Designing a Small Protein Binder Against a Mixed Charged and Aromatic Surface

The target is a DUF3846 domain-containing protein from Dorea, and the binder is a minibinder of 81 residues. The site poses a chemical problem, because very different side chains sit close together. The target offers two exposed aromatic rings, Tyr22 and Tyr32, beside the basic residues Lys23 and Lys26. Nearby lie the acids Asp21, Glu34, Glu55 and Glu56, and a greasy patch that includes Leu58, Ile59 and Met95. A binder must match each charge with its opposite, cover the rings and the greasy patch, and satisfy the backbone of the target strand around Ala33 and Ser35.

Target sequence: MKTLKITTNNEILIVDVDLNDYKSIKKELGGYAESVLTGVMHEYFKTSVLMLVDEEGLIKNLPINVVASHFYGYQIHGQVIAGDVIFAISLGENMTGFGERDSEQWMDKMLRDFPVLRRSRSNDSK

Starting binder sequence: DFGFMLVETEEFDGIRRYIYRVDPETVRNPEDFEEVYDFFEKRAERKVEYYKSLGEDYDFDVYMEPLPDGSAEVIIDLYPV

Structure prediction before any mutation:
Amino acid sequence: MKTLKITTNNEILIVDVDLNDYKSIKKELGGYAESVLTGVMHEYFKTSVLMLVDEEGLIKNLPINVVASHFYGYQIHGQVIAGDVIFAISLGENMTGFGERDSEQWMDKMLRDFPVLRRSRSNDSK
Amino acid sequence: DFGFMLVETEEFDGIRRYIYRVDPETVRNPEDFEEVYDFFEKRAERKVEYYKSLGEDYDFDVYMEPLPDGSAEVIIDLYPV
Repeated sequence: MKTLKITTNNEILIVDVDLNDYKSIKKELGGYAESVLTGVMHEYFKTSVLMLVDEEGLIKNLPINVVASHFYGYQIHGQVIAGDVIFAISLGENMTGFGERDSEQWMDKMLRDFPVLRRSRSNDSK
Repeated sequence: DFGFMLVETEEFDGIRRYIYRVDPETVRNPEDFEEVYDFFEKRAERKVEYYKSLGEDYDFDVYMEPLPDGSAEVIIDLYPV
């Protein structure tokens, strides 16, 4: 299923992840996930959007993710997110992705709202 | 190798609680139970070590409840010493 990823290098890209398989999520993040839902995210997305982050990102001393830290609420409580993040929609017991079309729409919006973001170079063909 | 996710954290009475969900078909017998429990014990030790590096001392407990579909709920509690 297609959804959005933001890297610690401020790259935004569409990824294909099985969001109902915790091992698939681990592979995409490079570590076991923690789910995050905040008021900042709710205000931005207007739906039950989760941010999936490396639970041990701070323990591993991974690079800070500036945009993910904003969605976490850094401006309110000063806490940061370290590592890459992926977005999911909560369906109660399960999760799903945005899908390709909505991922493209959210990516375009985020590129406008967060000038630090860039499209991933991996999406640029040779 | 098995899948899990941290689905909730809580703080109460100085305790840091981490609540995990483990994928179905993971804990099917006592041998699986011991293996998964030991894995989370080591994960708890890593958390204690991390907070110690920040000047905070904790002990931990691990609780594990297997479910009929072979999934599990695992709780790590860090409590101050």

The starting binder meets this surface with three elements. Its first strand and the loop before it run along Tyr32, Ala33 and Ser35, with Leu6 sharing backbone hydrogen bonds with the last two. Its second strand brings Tyr20 to Glu55 and Arg21 to Tyr22. Its helix points Arg43, Arg46 and Lys47 at Glu55 and Glu56, and lays Tyr50 on Ile59. All structures and binding effects described here are computed, not measured at the bench, and whether any of these designs really binds is unknown. Each trial below is compared with the parent, meaning the best design so far.

Trial 1. The change is glycine 3 to aspartate, in the binder's opening loop. Glycine has no side chain, and here it only grazes the target's Tyr22, Lys23 and Tyr32. The predicted effect is neutral, so the parent stays as it is. In the model, Asp3 forms a salt bridge with Lys23 and lies against Tyr22, but it also sits near the like-charged Asp21, and the binder's Asp1 loses its salt bridge with Lys26. One ionic pair gained for one lost may be why little changes overall.

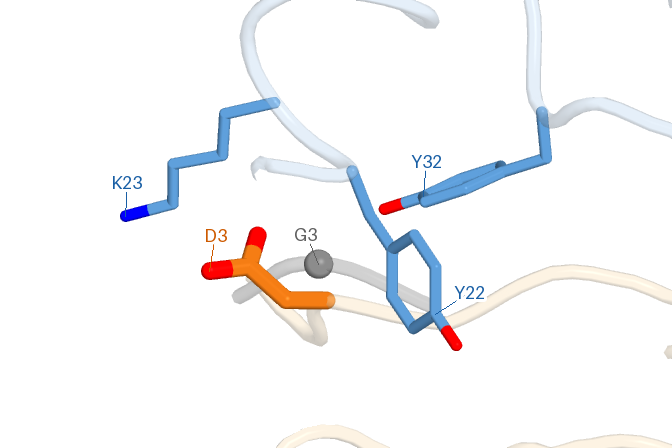
Close-up of glycine 3 to aspartate, with the old side chain in gray, the new one in orange and the target's Tyr22, Lys23 and Tyr32 in blue. In every panel, a dashed line is a polar contact in that particular model; a bond that most other predictions lack is treated as absent in the text.

Trial 2. Aspartate 1 becomes tryptophan. In the parent, this first loop residue forms a salt bridge with the target's Lys26 and a hydrogen bond to Tyr32. Predicted affinity falls sharply, and the parent is kept. The model gives no dependable placement for the variant, so new contacts cannot be read. A likely factor is charge: tryptophan is neutral and cannot replace aspartate's ionic pairing with a lysine.

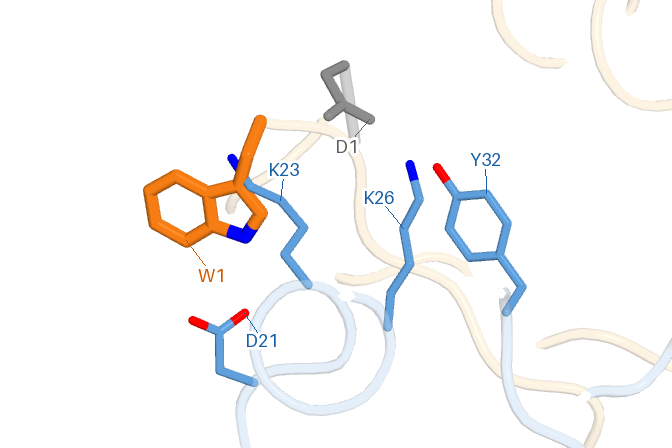
Close-up of aspartate 1 to tryptophan, laid onto the parent's pose, with the target's Asp21, Lys23, Lys26 and Tyr32.

Trial 3. On the first strand, phenylalanine 4 is changed to methionine. The phenylalanine rests against the ring of the target's Tyr32. The variant is a better predicted binder, and methionine 4 is carried forward into the new parent. Met4 covers the same tyrosine, so the listed contact is unchanged and does not explain the gain. One possibility is that methionine's flexible, greasy chain fits against the ring more easily than a rigid one.

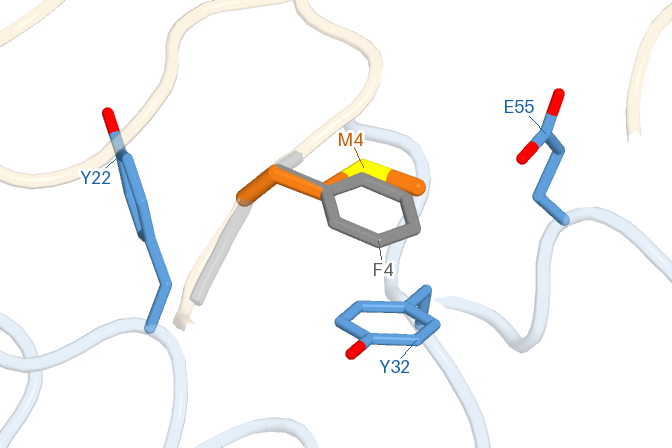
Close-up of phenylalanine 4 to methionine, with the target's Tyr22, Tyr32 and Glu55.

Trial 4. Aspartate 38 to lysine reverses a charge on the binder's helix. The aspartate has no steady contact with the target. The predicted effect is close to nil, and the parent is unchanged. Lys38 makes no steady contact either, which fits a position too remote for its charge to matter much.

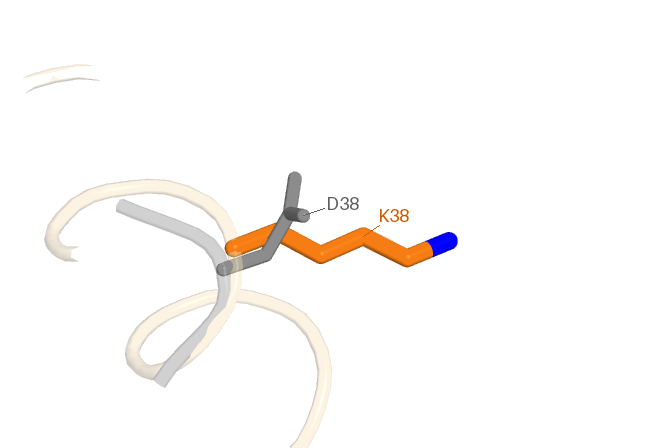
Close-up of aspartate 38 to lysine, with no target residue near enough to be drawn.

Trial 5. Three changes arrive together: glycine 3 to tyrosine, methionine 5 to valine, and tyrosine 50 to methionine. Gly3 grazes Tyr22, Lys23 and Tyr32 of the target; Met5, on the first strand, packs against Tyr22, Ala33 and Met95; Tyr50, on the helix, covers Leu58 and Ile59. The result is a large predicted loss, and none of the three is kept. No reliable pose emerges, so the new contacts are unknown. Valine is smaller than methionine and may cover less of the greasy surface, but the trial cannot say which change does the harm.

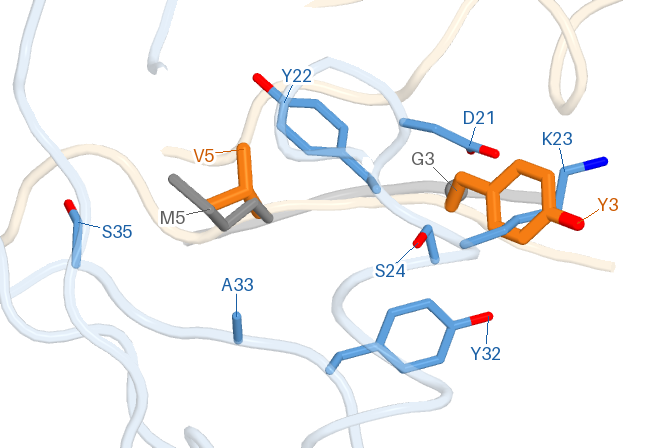
Close-up of methionine 5 to valine and glycine 3 to tyrosine, laid onto the parent's pose, with the target's Asp21, Tyr22, Lys23, Ser24, Tyr32, Ala33 and Ser35.

Trial 6. Leucine 54, near the end of the helix, is replaced by lysine. The leucine has no steady partner on the target. The variant is predicted to bind about as well as the parent, which remains in place. Lys54 finds no steady partner either, so the interface has little reason to respond.

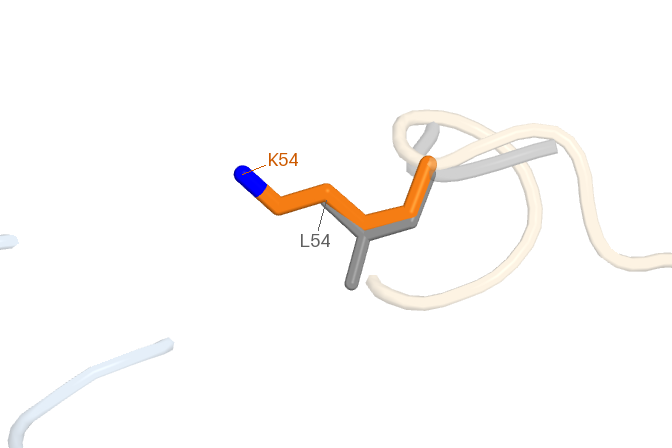
Close-up of leucine 54 to lysine, with no target residue near enough to be drawn.

Trial 7. Another group of three: valine 7 to isoleucine, arginine 21 to isoleucine, and aspartate 57 to asparagine. Val7 makes a backbone hydrogen bond to the target's Ser35, Arg21 packs on Tyr22 from the second strand, and Asp57 lies in a loop without steady target contact. The predicted effect is positive, and all three changes are carried forward. Ile21 still packs on Tyr22, Ile7 now only brushes Ser35, and Asn57 remains without a contact. A greasy side chain may suit the tyrosine ring better than a charged one, but the changes came together and the gain cannot be assigned to any of them.

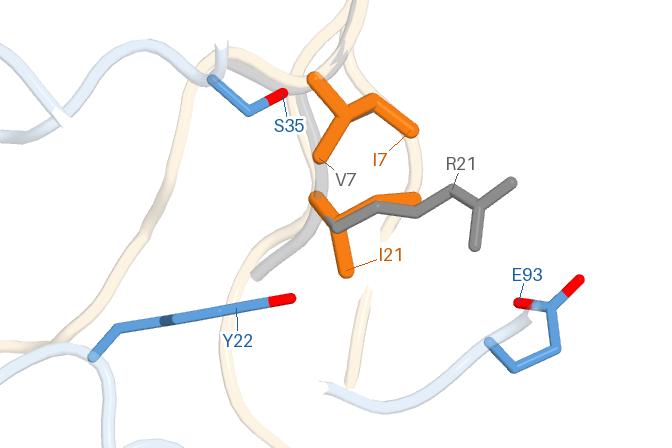
Close-up of arginine 21 to isoleucine and valine 7 to isoleucine, with the target's Tyr22, Ser35 and Glu93.

Trial 8. Position 4 is revisited, with methionine 4 to arginine. The methionine lies against Tyr32 of the target. This is a much poorer predicted binder, and methionine stays. Arg4 still packs on Tyr32, and Asp1 gains contacts with Lys23 and Tyr32, but the binder's Phe39 and Arg43 both lose their packing on that ring. The long, charged side chain may be crowding out neighbors that share the tyrosine.

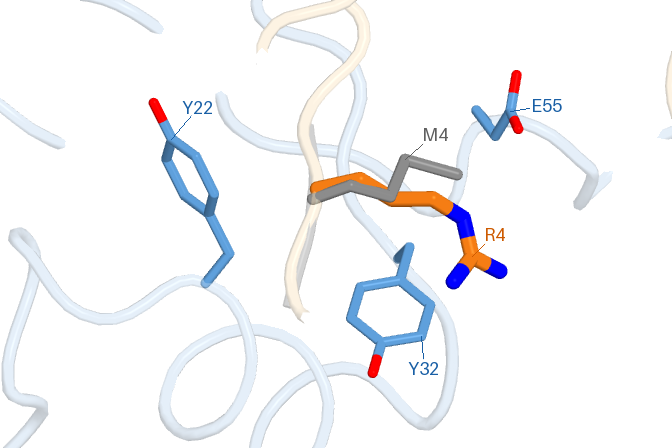
Close-up of methionine 4 to arginine, with the target's Tyr22, Tyr32 and Glu55.

Trial 9. Tyrosine 20 to lysine puts a positive charge on the second strand. The tyrosine packs against the target's Glu55 and hydrogen-bonds to it. Charge alone might favor lysine beside a glutamate, yet the predicted loss is large and the parent is retained. No trustworthy pose is available to show where Lys20 goes. Lysine lacks the broad aromatic face of tyrosine, and opposite charge may not make up for that here.

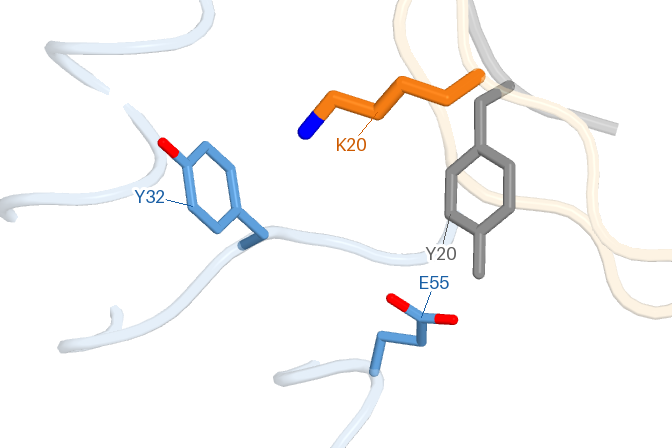
Close-up of tyrosine 20 to lysine, laid onto the parent's pose, with the target's Tyr32 and Glu55.

Trial 10. The changes are phenylalanine 2 to tyrosine, arginine 46 to asparagine, and tyrosine 50 to leucine. Phe2 makes a backbone hydrogen bond to the target's Tyr32, Arg46 forms a salt bridge with Glu56, and Tyr50 packs on Leu58 and Ile59. Together they are predicted to bind far more weakly, and none is adopted. Tyr2 keeps its backbone bond, Asn46 has only a hydrogen bond to Glu56, and Leu50 touches Ile59 but no longer Leu58. Losing a charge pair and some greasy contact would both fit the result, though their shares cannot be separated.

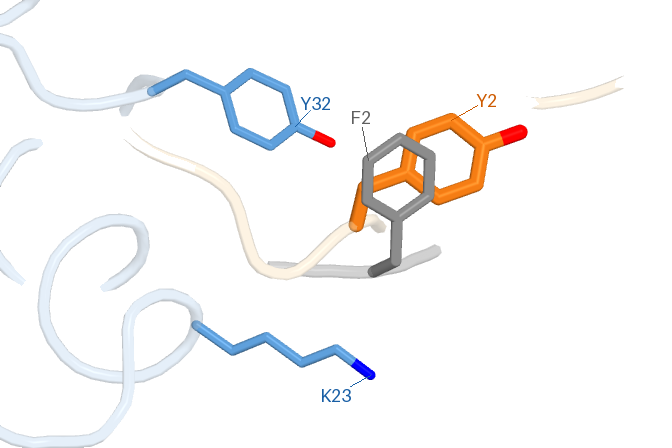
Close-up of phenylalanine 2 to tyrosine, with the target's Lys23 and Tyr32.

Trial 11. In the middle of the first strand, leucine 6 becomes proline. The leucine's backbone is hydrogen-bonded to the backbones of Ala33 and Ser35 on the target, while its side chain packs on Glu34 and Glu55. Predicted affinity drops steeply, so leucine is kept. The model does not settle on a pose. Proline has no backbone N-H to offer, which probably disrupts the pairing between the strands.

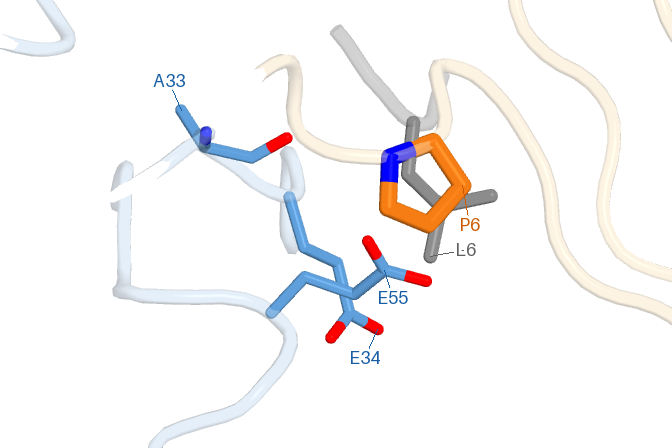
Close-up of leucine 6 to proline, laid onto the parent's pose, with the target's Ala33, Glu34 and Glu55.

Trial 12. Aspartate 23 to valine removes a negative charge from a binder loop. The aspartate packs on the target's Tyr22 but lies near Asp21, a like charge. Relief of that repulsion might be expected to help; instead the variant is a far poorer predicted binder, and aspartate remains. Val23 still packs on Tyr22. The contacts do not explain the size of the loss.

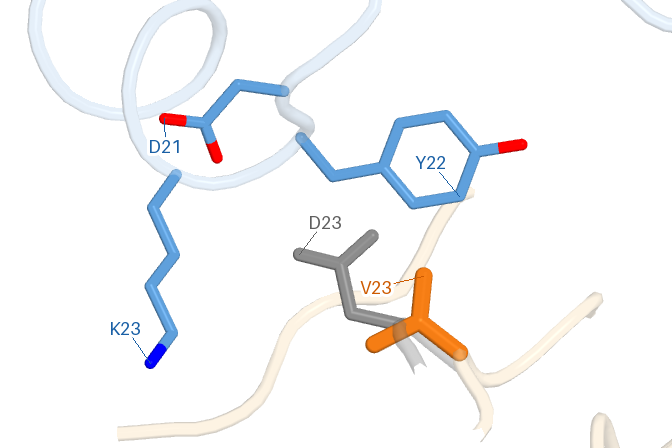
Close-up of aspartate 23 to valine, with the target's Asp21, Tyr22 and Lys23.

Trial 13. Leucine 6 is tested again, this time as tyrosine. As before, the parent's leucine shares backbone hydrogen bonds with Ala33 and Ser35 and packs on Glu34 and Glu55. The predicted effect is strongly negative, and the parent does not change. Again no confident placement is obtained. Unlike proline, tyrosine keeps its backbone N-H, so bulk is the likelier problem: the larger side chain may not fit where leucine does.

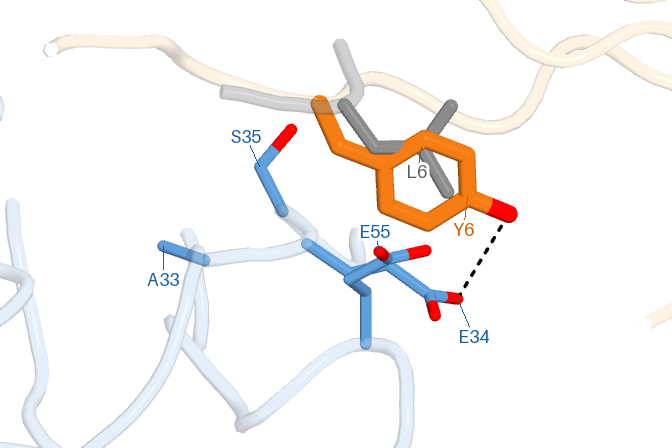
Close-up of leucine 6 to tyrosine, with the target's Ala33, Glu34, Ser35 and Glu55.

Trial 14. Glycine 3 to glutamine adds a polar side chain to the opening loop, where glycine merely grazes Tyr22, Lys23 and Tyr32. The variant is predicted to bind more weakly, and glycine stays. Yet the model shows more contacts: Gln3 hydrogen-bonds to Asp21 and to the backbones of Tyr22 and Lys23, and Phe2 now packs on Tyr32. The contacts therefore do not account for the loss, a reminder that a longer contact list is not always a better interface.

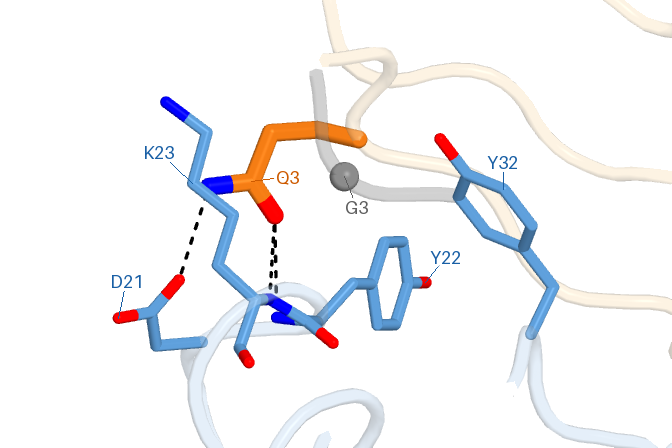
Close-up of glycine 3 to glutamine, with the target's Asp21, Tyr22, Lys23 and Tyr32.

Trial 15. Aspartate 1 to glutamate, glycine 3 to tryptophan, and isoleucine 21 to arginine are made together. Asp1 holds its salt bridge with the target's Lys26, Gly3 grazes Tyr22, Lys23 and Tyr32, and Ile21 packs on Tyr22. A large predicted loss follows, and all three are dropped. Glu1 and Trp3 both pack on Tyr22, while Arg21 turns to a salt bridge with Glu93. The pairing with Lys26 disappears, as does Phe2's backbone bond to Tyr32. These lost polar contacts may contribute, but no single change can be blamed.

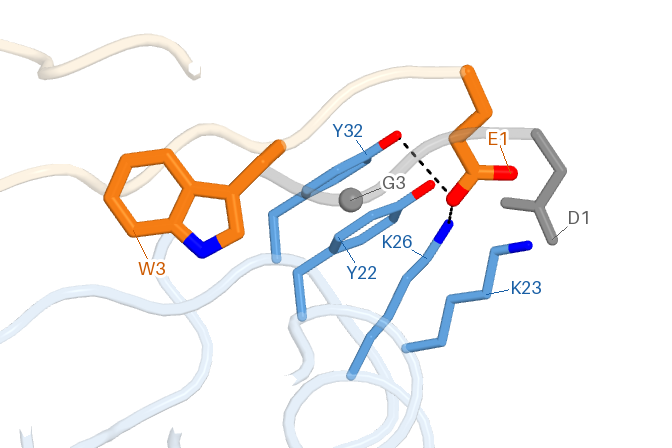
Close-up of glycine 3 to tryptophan and aspartate 1 to glutamate, with the target's Tyr22, Lys23, Lys26 and Tyr32.

Trial 16. Aspartate 23 is now changed to leucine. The aspartate still packs on Tyr22 and still sits near Asp21 of the target. The predicted effect is negative, and the parent stands. Leu23 packs on Tyr22 and Met5 gains contact with Glu34, while Arg43 loses its packing on Tyr32. That lost contact may matter, but it does not explain why valine fails here too.

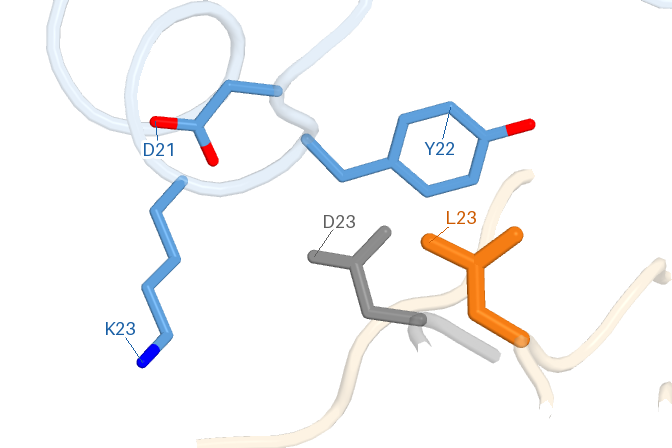
Close-up of aspartate 23 to leucine, with the target's Asp21, Tyr22 and Lys23.

Trial 17. The last group is tyrosine 18 to histidine, isoleucine 21 to phenylalanine, and tyrosine 50 to valine. Tyr18 barely reaches the target's Glu55, Ile21 packs on Tyr22, and Tyr50 covers Leu58 and Ile59. The combination is predicted to bind much more weakly, and the parent is kept. His18 and Phe21 hold the same contacts as their predecessors, and Asp23 gains hydrogen bonds to the backbones of Tyr22 and Lys23, but Val50 reaches only Ile59. Valine's smaller size may leave Leu58 uncovered, though the loss still belongs to the group as a whole.

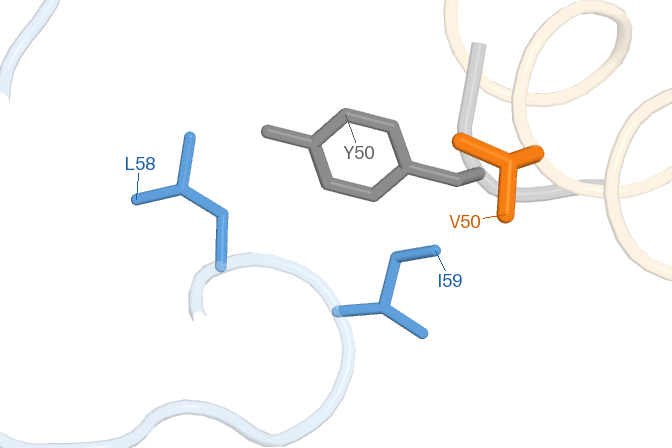
Close-up of tyrosine 50 to valine, with the target's Leu58 and Ile59.

The best design overall is the parent that emerged from trial 7. It differs from the start by methionine 4, isoleucine 7, isoleucine 21 and asparagine 57, and it is a far better predicted binder than the starting design.

Final binder sequence: DFGMMLIETEEFDGIRRYIYIVDPETVRNPEDFEEVYDFFEKRAERKVEYYKSLGENYDFDVYMEPLPDGSAEVIIDLYPV

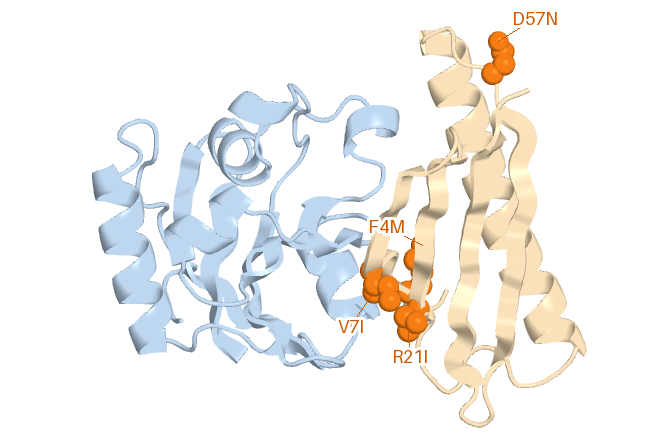
The whole final complex, with the target in pale blue, the binder in pale orange and the side chains that differ from the start as orange spheres.

What this target wants from a binder, as far as the predictions can tell, is a precise first strand flanked by well-matched charges. At position 4, against Tyr32, they favor a flexible, greasy methionine over phenylalanine, and strongly disfavor arginine. Position 6 should stay leucine, since proline and tyrosine both bring large predicted losses. Position 20 favors tyrosine beside Glu55, and lysine is a poor substitute despite its charge.

Around the lysines and Tyr22, the predictions favor aspartate at position 1, facing Lys26. Tryptophan there is costly, and glutamate was tried only within a losing group. Aspartate is also favored at position 23, where valine and leucine both lose for reasons the contacts leave open. Glycine is the safest choice at position 3: aspartate was neutral in the starting design, glutamine was worse in a later one, and tyrosine and tryptophan appeared only in losing groups. Isoleucine at position 21 is a reasonable choice against Tyr22, but its own contribution was never isolated.

On the helix, Arg43, Arg46 and Lys47 pair with Glu55 and Glu56, and keeping those positive charges makes chemical sense, although only position 46 was changed, and then in company. Tyrosine 50 covers Leu58 and Ile59; methionine, leucine and valine there all sat in losing groups, so its importance is likely but unproven. Positions 38 and 54 tolerate a lysine with little predicted effect. What the predictions advise against is breaking the backbone pairing at position 6, putting a charge at position 4, and judging a change only by the number of contacts it adds.